The target was a PTS EIIA type-2 domain-containing protein from Aerococcus.

Target sequence: MSNYLDFYYYKYEGDSNKKLFFEKILNQLGSDYFSDDVLLQQELIEREDEGCSIIADGLAMPHIVSTSIVRNVVAVVSIPRSFSGWFQKMSVDTAIILLVKEDNKADELEEIQNIIKKLSIDKNCEFIRVANVEDIEELLMFRK

Starting minibinder: MEFPIFFSEIVREFVEYYEKNPGASIEEVLDKAMDYMERIDPDLTSDDKISLLIYLFIEIKKQQ

Folding the sequences together gives this model.
């Protein structure tokens, strides 16, 4: 169990619109994680406009490092209806949102590194798209 | 995402290494890049390392 990175799981059933998607997810997370949800939504959109965040078939990792974030969190979002056109004509059915604050300590770096290393393995990405929340949390957050 | 001046050169080199060594795992390349950066700049902060880690990972995934 991680002490320096929080884990959340959500189901998104709205339209294929990134502004609405990030707005909904940030509202679900609440203000314990950030000081300015409007700015953070804008930063996430701007990051998506700068380049593709798809890391495997059907899976995107939207991410941002921001002074608006006060606690590190990984939010896994299942998109049962699929998000068409996440990047160009590519669709995703899962997004892993990585929100990272500034001024991280070594232990916080270690937790972020663990997430990235887990996601670098294609079988883990395939698993995350289909597994239940408890198995996803175990995969991403536990060190063996 | 803010970078020290030399991050883009380092990221480019490690992306090229991965492209030319398909037997190497992404995890191995990330570890090598982190070790290299720590060696040449011992004053790197955890924020710098997080930025390098995420940026290199995304750039490698773009090659796939």
């Amino acid at each position: 169990m991680s002490n320096y990175l929080d884990f959340y799981y959500y189901k998104y059933e709205g339209d294929s619109n990134k502004k609405l998607f990030f707005e909904k997810i940030l509202n679900q997370l609440g203000s314990d994680y950030f000081s300015d949800d409007v700015l953070l939504q804008q930063e996430l959109i701007e990051r998506e406009d700068e380049g593709c965040s798809i890391i495997a078939d059907g899976l995107a990792m939207p991410h941002i490092v921001s002074t608006s974030i006060v606690r590190n969190v990984v939010a896994v979002v299942s998109i049962p209806r699929s998000f068409s056109g996440w990047f160009q004509k590519m669709s995703v059915d899962t997004a892993i949102i990585l929100l990272v604050k500034e001024d991280n300590k070594a232990d916080e770096l270690e937790e972020i590194q663990n997430i990235i290393k887990k996601l670098s393995i294609d079988k883990n990405c395939e698993f995350i798209r289909v597994a239940n929340v408890e198995d996803i949390e175990e995969l991403l957050m536990f060190r063996k | 995402m803010e970078f020290p001046i030399f991050f883009s050169e380092i990221v480019r080199e490690f992306v090229e290494y991965y492209e030319k060594n398909p037997g190497a795992s992404i995890e191995e390349v990330l570890d090598k890049a982190m070790d290299y950066m720590e060696r040449i700049d011992p004053d790197l902060t955890s924020d710098d390392k997080i930025s390098l880690l995420i940026y290199l990972f995304i750039e490698i995934k773009k090659q796939q």

All structures and outcomes described here were predicted by a model, not measured in an experiment.

The first mutant had serine in place of the binder's Asp47, which hydrogen-bonded to target Asp103 and Asn104 while lying close to the like charges of Glu102 and Asp103. It was disfavored by the calculation, so the starting design remained the baseline. Serine bonded to Glu102 but lost the original hydrogen bonds, which probably mattered more than the repulsion.

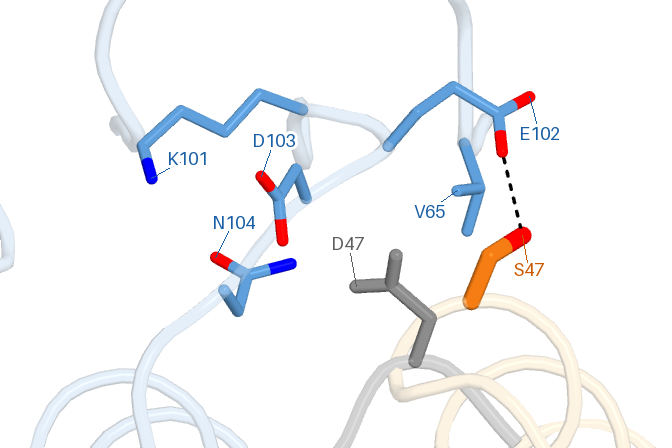
Serine in place of Asp47 near target Glu102, Asp103 and Asn104, with the old side chain gray, the new one orange and target residues blue. In every panel, a dashed line is a polar contact in that particular model; the description keeps to bonds found in a majority of the models.

The next mutant put lysine in place of Leu30, arginine in place of Lys49 and leucine in place of Ile58. The original residues grazed target Ile116, lay against Leu109 and met His63, respectively. Predicted affinity fell sharply. No reliable binding pose emerged, and no single mutation could be blamed.

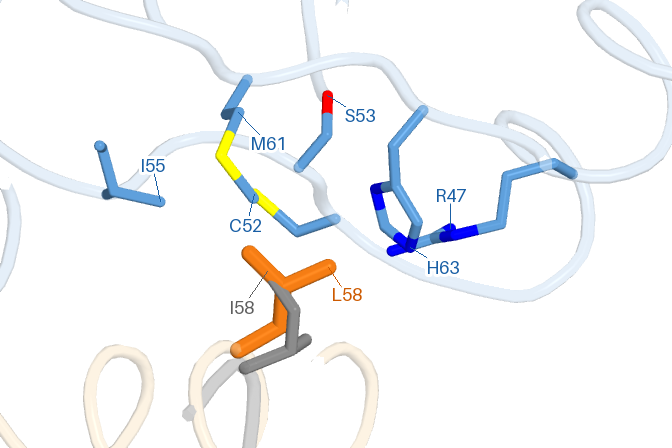
Leucine in place of Ile58, with target Ser53, Ile55, Met61 and His63.

Asparagine was tried in place of Met1, a binder loop residue without persistent target contact. Predicted affinity was essentially unchanged, and the baseline stayed. Asparagine made no lasting contact either.

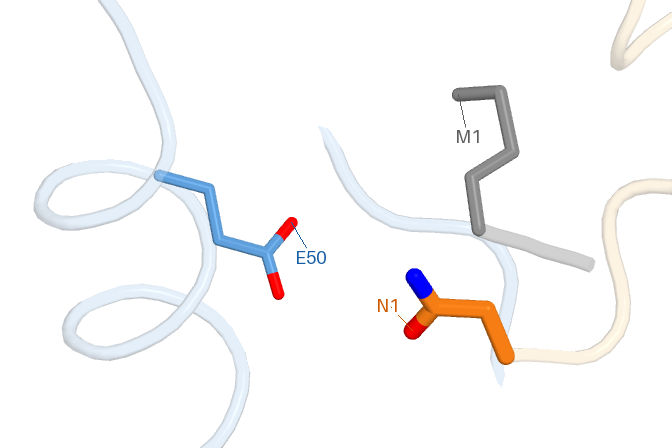
Asparagine in place of Met1 near target Glu50, with the old binder overlaid on the new pose.

Another mutant combined aspartate in place of Glu27, leucine in place of Phe57 and leucine in place of Lys61. Glu27 had touched target Lys117, while Phe57 nestled among Ile55, Met61, Ile116, Leu119 and Ser120. Lys61 had bonded to the target's Ile55 backbone and formed a salt bridge with Asp122. The combination was strongly disfavored by the calculation. The model could not place it confidently, perhaps because a large ring and a charge pair were removed together.

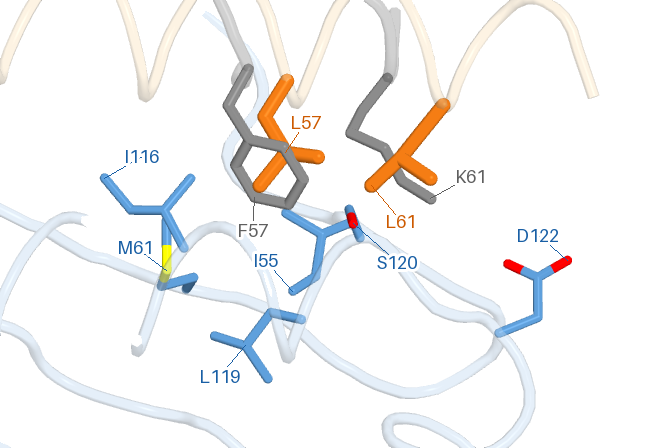
Leucines in place of Phe57 and Lys61, with target Ile55, Met61, Ile116, Leu119, Ser120 and Asp122.

Asparagine then went in place of Leu30, which only brushed target Ile116. This was a much poorer predicted binder. Asparagine brushed the same residue, but binder Asp31 lost its salt bridge to target Lys117. Leucine may have supported the binder's own helix packing, a job ill suited to a polar side chain.

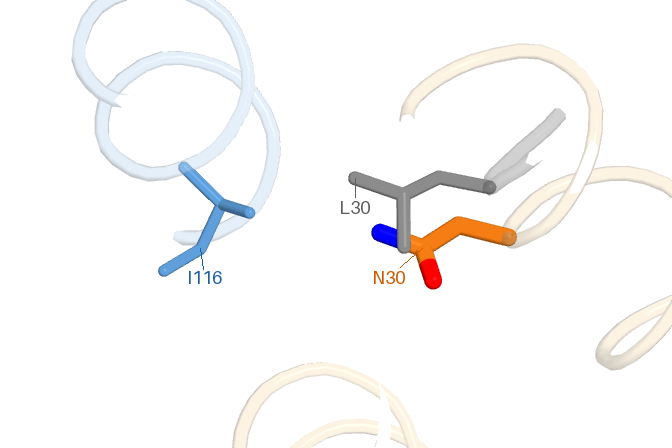
Asparagine in place of Leu30, beside target Ile116.

Tyrosine was introduced in place of Ser46, which touched target Asn104, Lys105 and Leu109 from the binder's third helix. The mutant was predicted to bind more tightly and became the baseline. Tyrosine kept all three contacts and added Ala106, so its broad ring probably covered surface that serine could not reach.

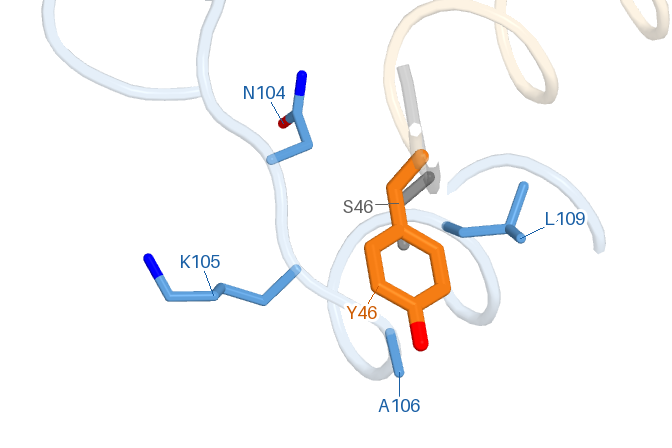
Tyrosine in place of Ser46, with target Asn104, Lys105, Ala106 and Leu109.

The following mutant carried methionine in place of Ile26, isoleucine in place of Leu53 and tyrosine in place of Phe57. Ile26 had touched target Ser120, Leu53 had rested on Ile112, Gln113 and Ile116, and Phe57 had filled the patch around Met61 and Leu119. It was computed to be very unfavorable. Methionine and tyrosine preserved their contacts, and tyrosine added a hydrogen bond to the Leu119 backbone, but isoleucine scarcely reached Ile116. Lost packing at binder position 53 or the cost of burying a hydroxyl could have been responsible.

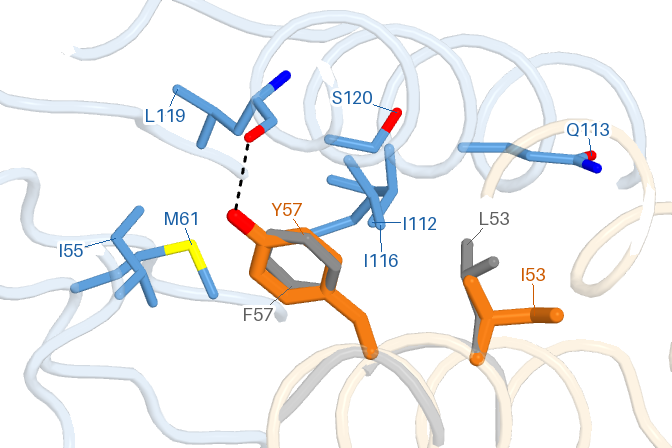
Tyrosine in place of Phe57 and isoleucine in place of Leu53, with target Met61, Ile112, Gln113, Ile116 and Leu119.

Next came alanine in place of Glu27, tyrosine in place of Leu53 and methionine in place of Ile58. The old residues met, in turn, target Lys117, the helical face from Ile112 to Ile116, and His63. Predicted affinity rose, and all three mutations joined Tyr46 in the baseline. Alanine still touched Lys117, tyrosine spanned Gln113, Ile116 and Lys117, and methionine reached target Ser53 and Ile55 as well as His63. Binder Ile54 also gained contact with Ile112 and Ile116. Broader packing plausibly helped, although no mutation was tested alone.

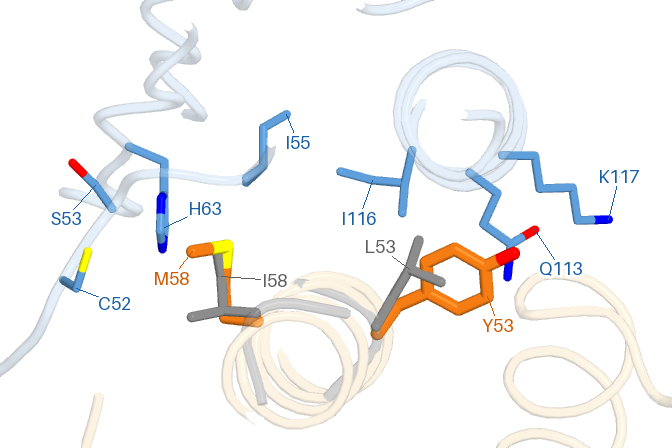
Methionine in place of Ile58 and tyrosine in place of Leu53, with target Ser53, Ile55, His63, Gln113, Ile116 and Lys117.

A further mutant had glutamine in place of Ala27, valine in place of Ser51 and alanine in place of Phe57. Ala27 had touched target Lys117, Ser51 had skimmed Val65, and Phe57 had occupied its largely hydrophobic patch. This design was predicted to bind far more weakly. Glutamine bonded to the Lys117 backbone and valine settled against Val65, but alanine only grazed Ile116. The vacated patch likely outweighed both gains.

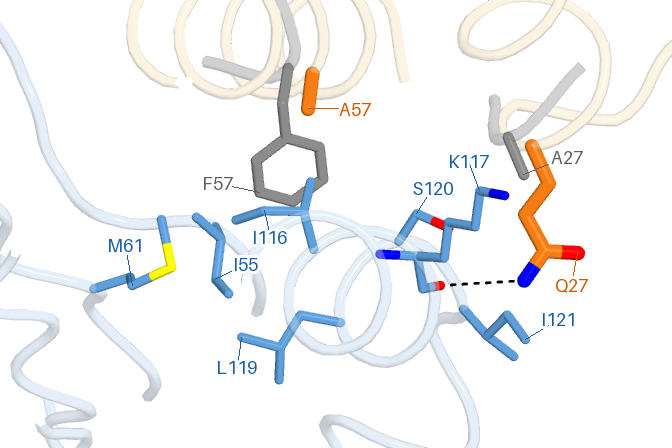
Alanine in place of Phe57 and glutamine in place of Ala27, with target Ile55, Met61, Ile116, Lys117, Leu119 and Ser120.

Phenylalanine was tested in place of Leu30, with its slight contact to target Ile116. The calculation disfavored it. The ring pressed against Ile116 and Ser120, so the added contacts did not explain the result. Taken with the asparagine mutant, this suggested that both leucine's size and its hydrophobicity suited the position.

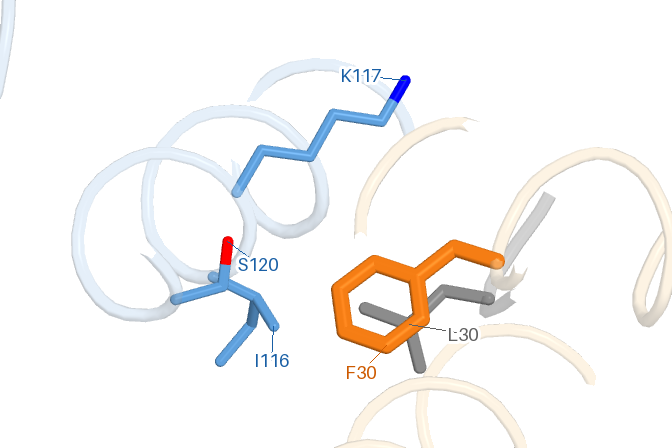
Phenylalanine in place of Leu30, with target Ile116, Lys117 and Ser120.

One mutant brought together asparagine in place of Met1, leucine in place of Phe3 and lysine in place of Tyr36, none of which had consistently touched the target. It was computed to be about neutral and was not retained. The replacements also stayed clear of the interface.

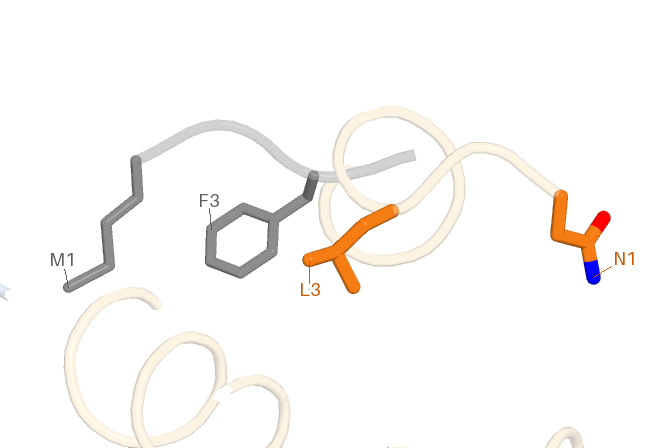
Asparagine in place of Met1 and leucine in place of Phe3, with the old binder overlaid and no target residue near enough to draw.

Asparagine was put in place of Lys49, which lay against target Leu109. Predicted affinity fell. Asparagine made no sustained contact, and binder Tyr46 and Ile50 both lost touch with target Asn104, the latter with Val100 too. Lysine's hydrocarbon stem probably supplied packing that the shorter amide could not.

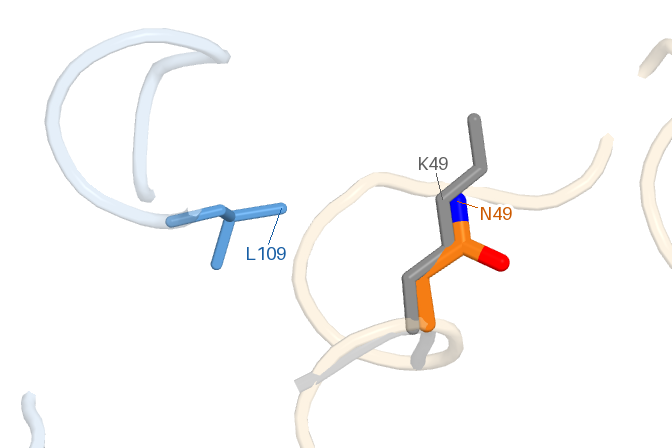
Asparagine in place of Lys49, beside target Leu109.

Glutamate in place of Asp31 was combined with methionine in place of Asp47 and leucine in place of Lys61. The originals had formed, respectively, a salt bridge with target Lys117, hydrogen bonds to Asp103 and Asn104, and bonds to Ile55 and Asp122. The result was a far poorer predicted binder. Glutamate kept its salt bridge, but methionine merely leaned on Val65 and Glu102, and leucine on Ile55. Losing polar anchors at two sites was the likely cost.

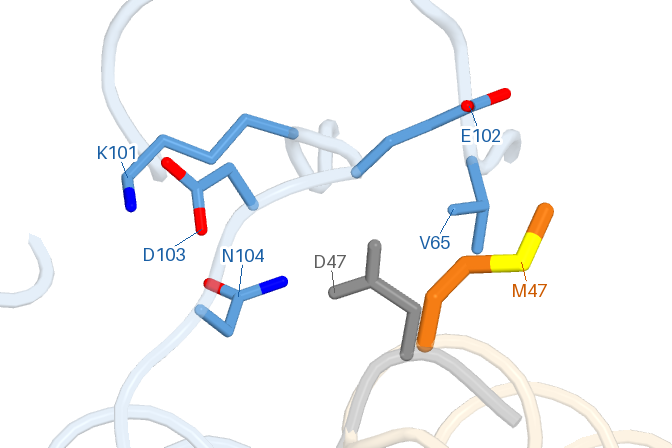
Methionine in place of Asp47, with target Val65, Glu102, Asp103 and Asn104.

Valine went in place of Ile40, a residue of the binder's second helix with no regular target contact. The calculation showed no clear preference, so isoleucine stayed. Valine was likewise away from the target, and the loss of one carbon appeared tolerable.

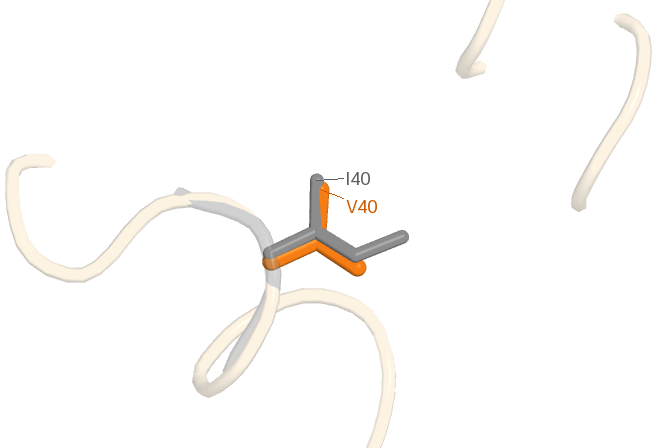
Valine in place of Ile40, with no target residue near enough to draw.

Another design had phenylalanine in place of Tyr46, leucine in place of Phe57 and tryptophan in place of Met58. Tyr46 had covered target Asn104 to Ala106 and Leu109, Phe57 the patch around Met61, and Met58 the target's Ser53, Ile55 and His63. Predicted affinity dropped steeply. The binder shifted, with phenylalanine now on target Val100, Asn104 and Leu109, leucine keeping only Ile55 and Ser120, and tryptophan reaching Cys52 and the target's Ile54 backbone. A smaller side chain beside a bulkier one may have spoiled the fit, though the effects could not be separated.

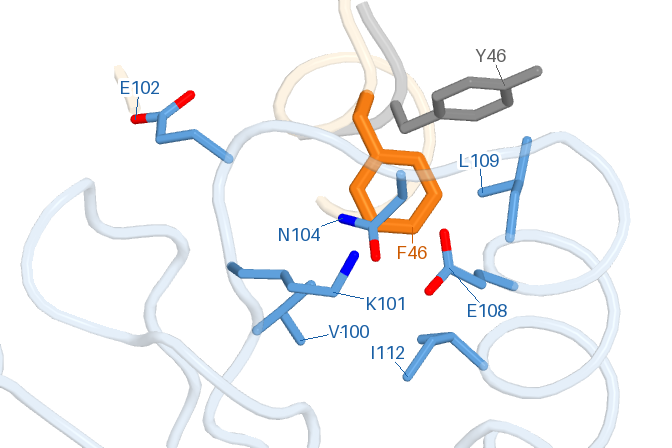
Phenylalanine in place of Tyr46, with target Val100, Asn104 and Leu109 and the old binder overlaid on the new pose.

Asparagine in place of Met1, which still had no stable target contact, was revisited on the current baseline. The mutant was predicted to bind about as well and was not kept. Again, the new residue did not engage the target.

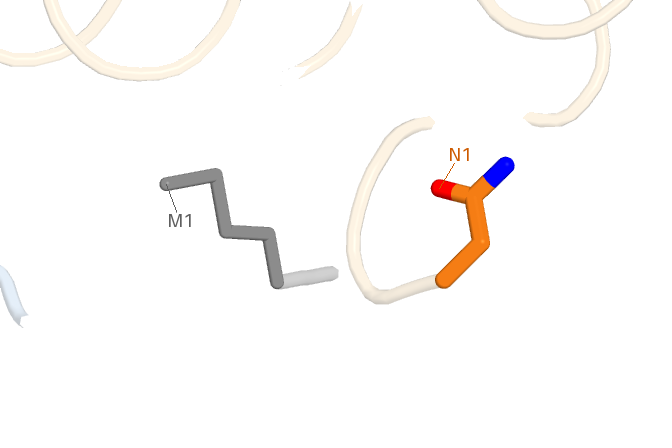
Asparagine in place of Met1, with the old binder overlaid and no target residue near enough to draw.

Tyrosine was tried in place of Met34, which lightly touched target Gln113. This mutation was computed to be unfavorable. The ring met Gln113 more fully, but binder Tyr46 lost contact with target Asn104 and Lys105, and binder Asp47 lost its bond to the Asn104 backbone. The extra bulk may have nudged the binder away from that loop.

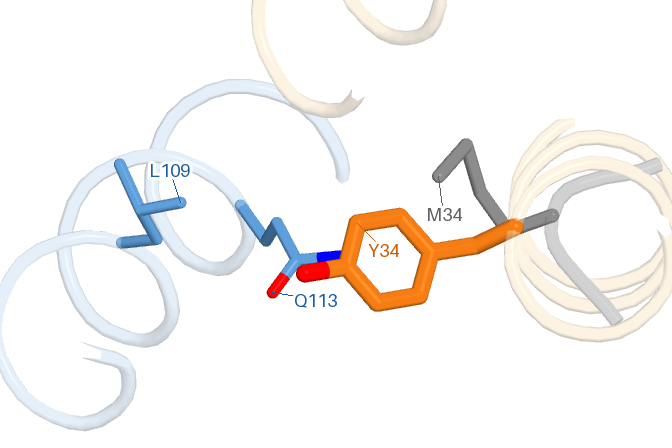
Tyrosine in place of Met34, with target Leu109 and Gln113.

The best design thus carried Ala27, Tyr46, Tyr53 and Met58. It was a better predicted binder than the start, with a confidently modelled interface.

Final sequence: MEFPIFFSEIVREFVEYYEKNPGASIAEVLDKAMDYMERIDPDLTYDDKISLYIYLFMEIKKQQ

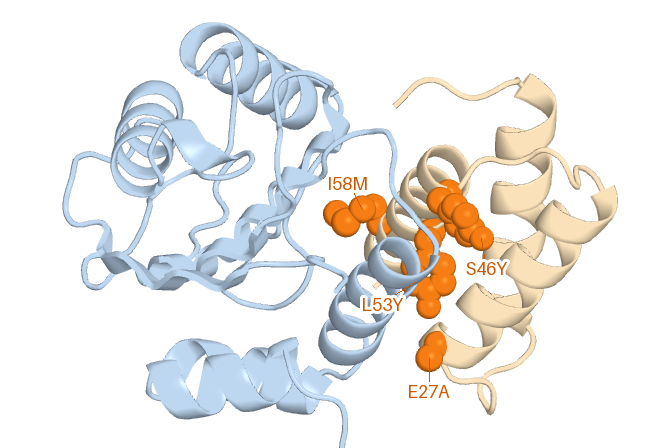
The final complex, with the target pale blue, the binder pale orange and side chains that differ from the start as orange spheres.

Against this target, the predictions favored broad packing by the binder's third helix. Tyrosine at 46 covered the target's Asn104 to Leu109 region, the one gain traced to a single mutation. Tyrosine at 53 and flexible methionine at 58 were favored as a set with alanine at 27. Ile50 and Ile54, never varied, supplied hydrophobic contact around target Ile112. Phe57 filled the patch formed by target Ile55, Met61, Ile116 and Leu119, and every mutant replacing it fared far worse, although each carried other mutations.

Around this packing, the predictions favored keeping Asp47 for hydrogen bonds to the target's acidic loop and Lys49 for its reach to Leu109. Binder Asp31 and Lys61 provided salt bridges to target Lys117 and Asp122, though neither was tested alone. The calculations argued against a polar residue at binder position 30, aromatic bulk at 30 or 34, and shorter side chains at 47 or 49. Mutations away from the interface made little predicted difference.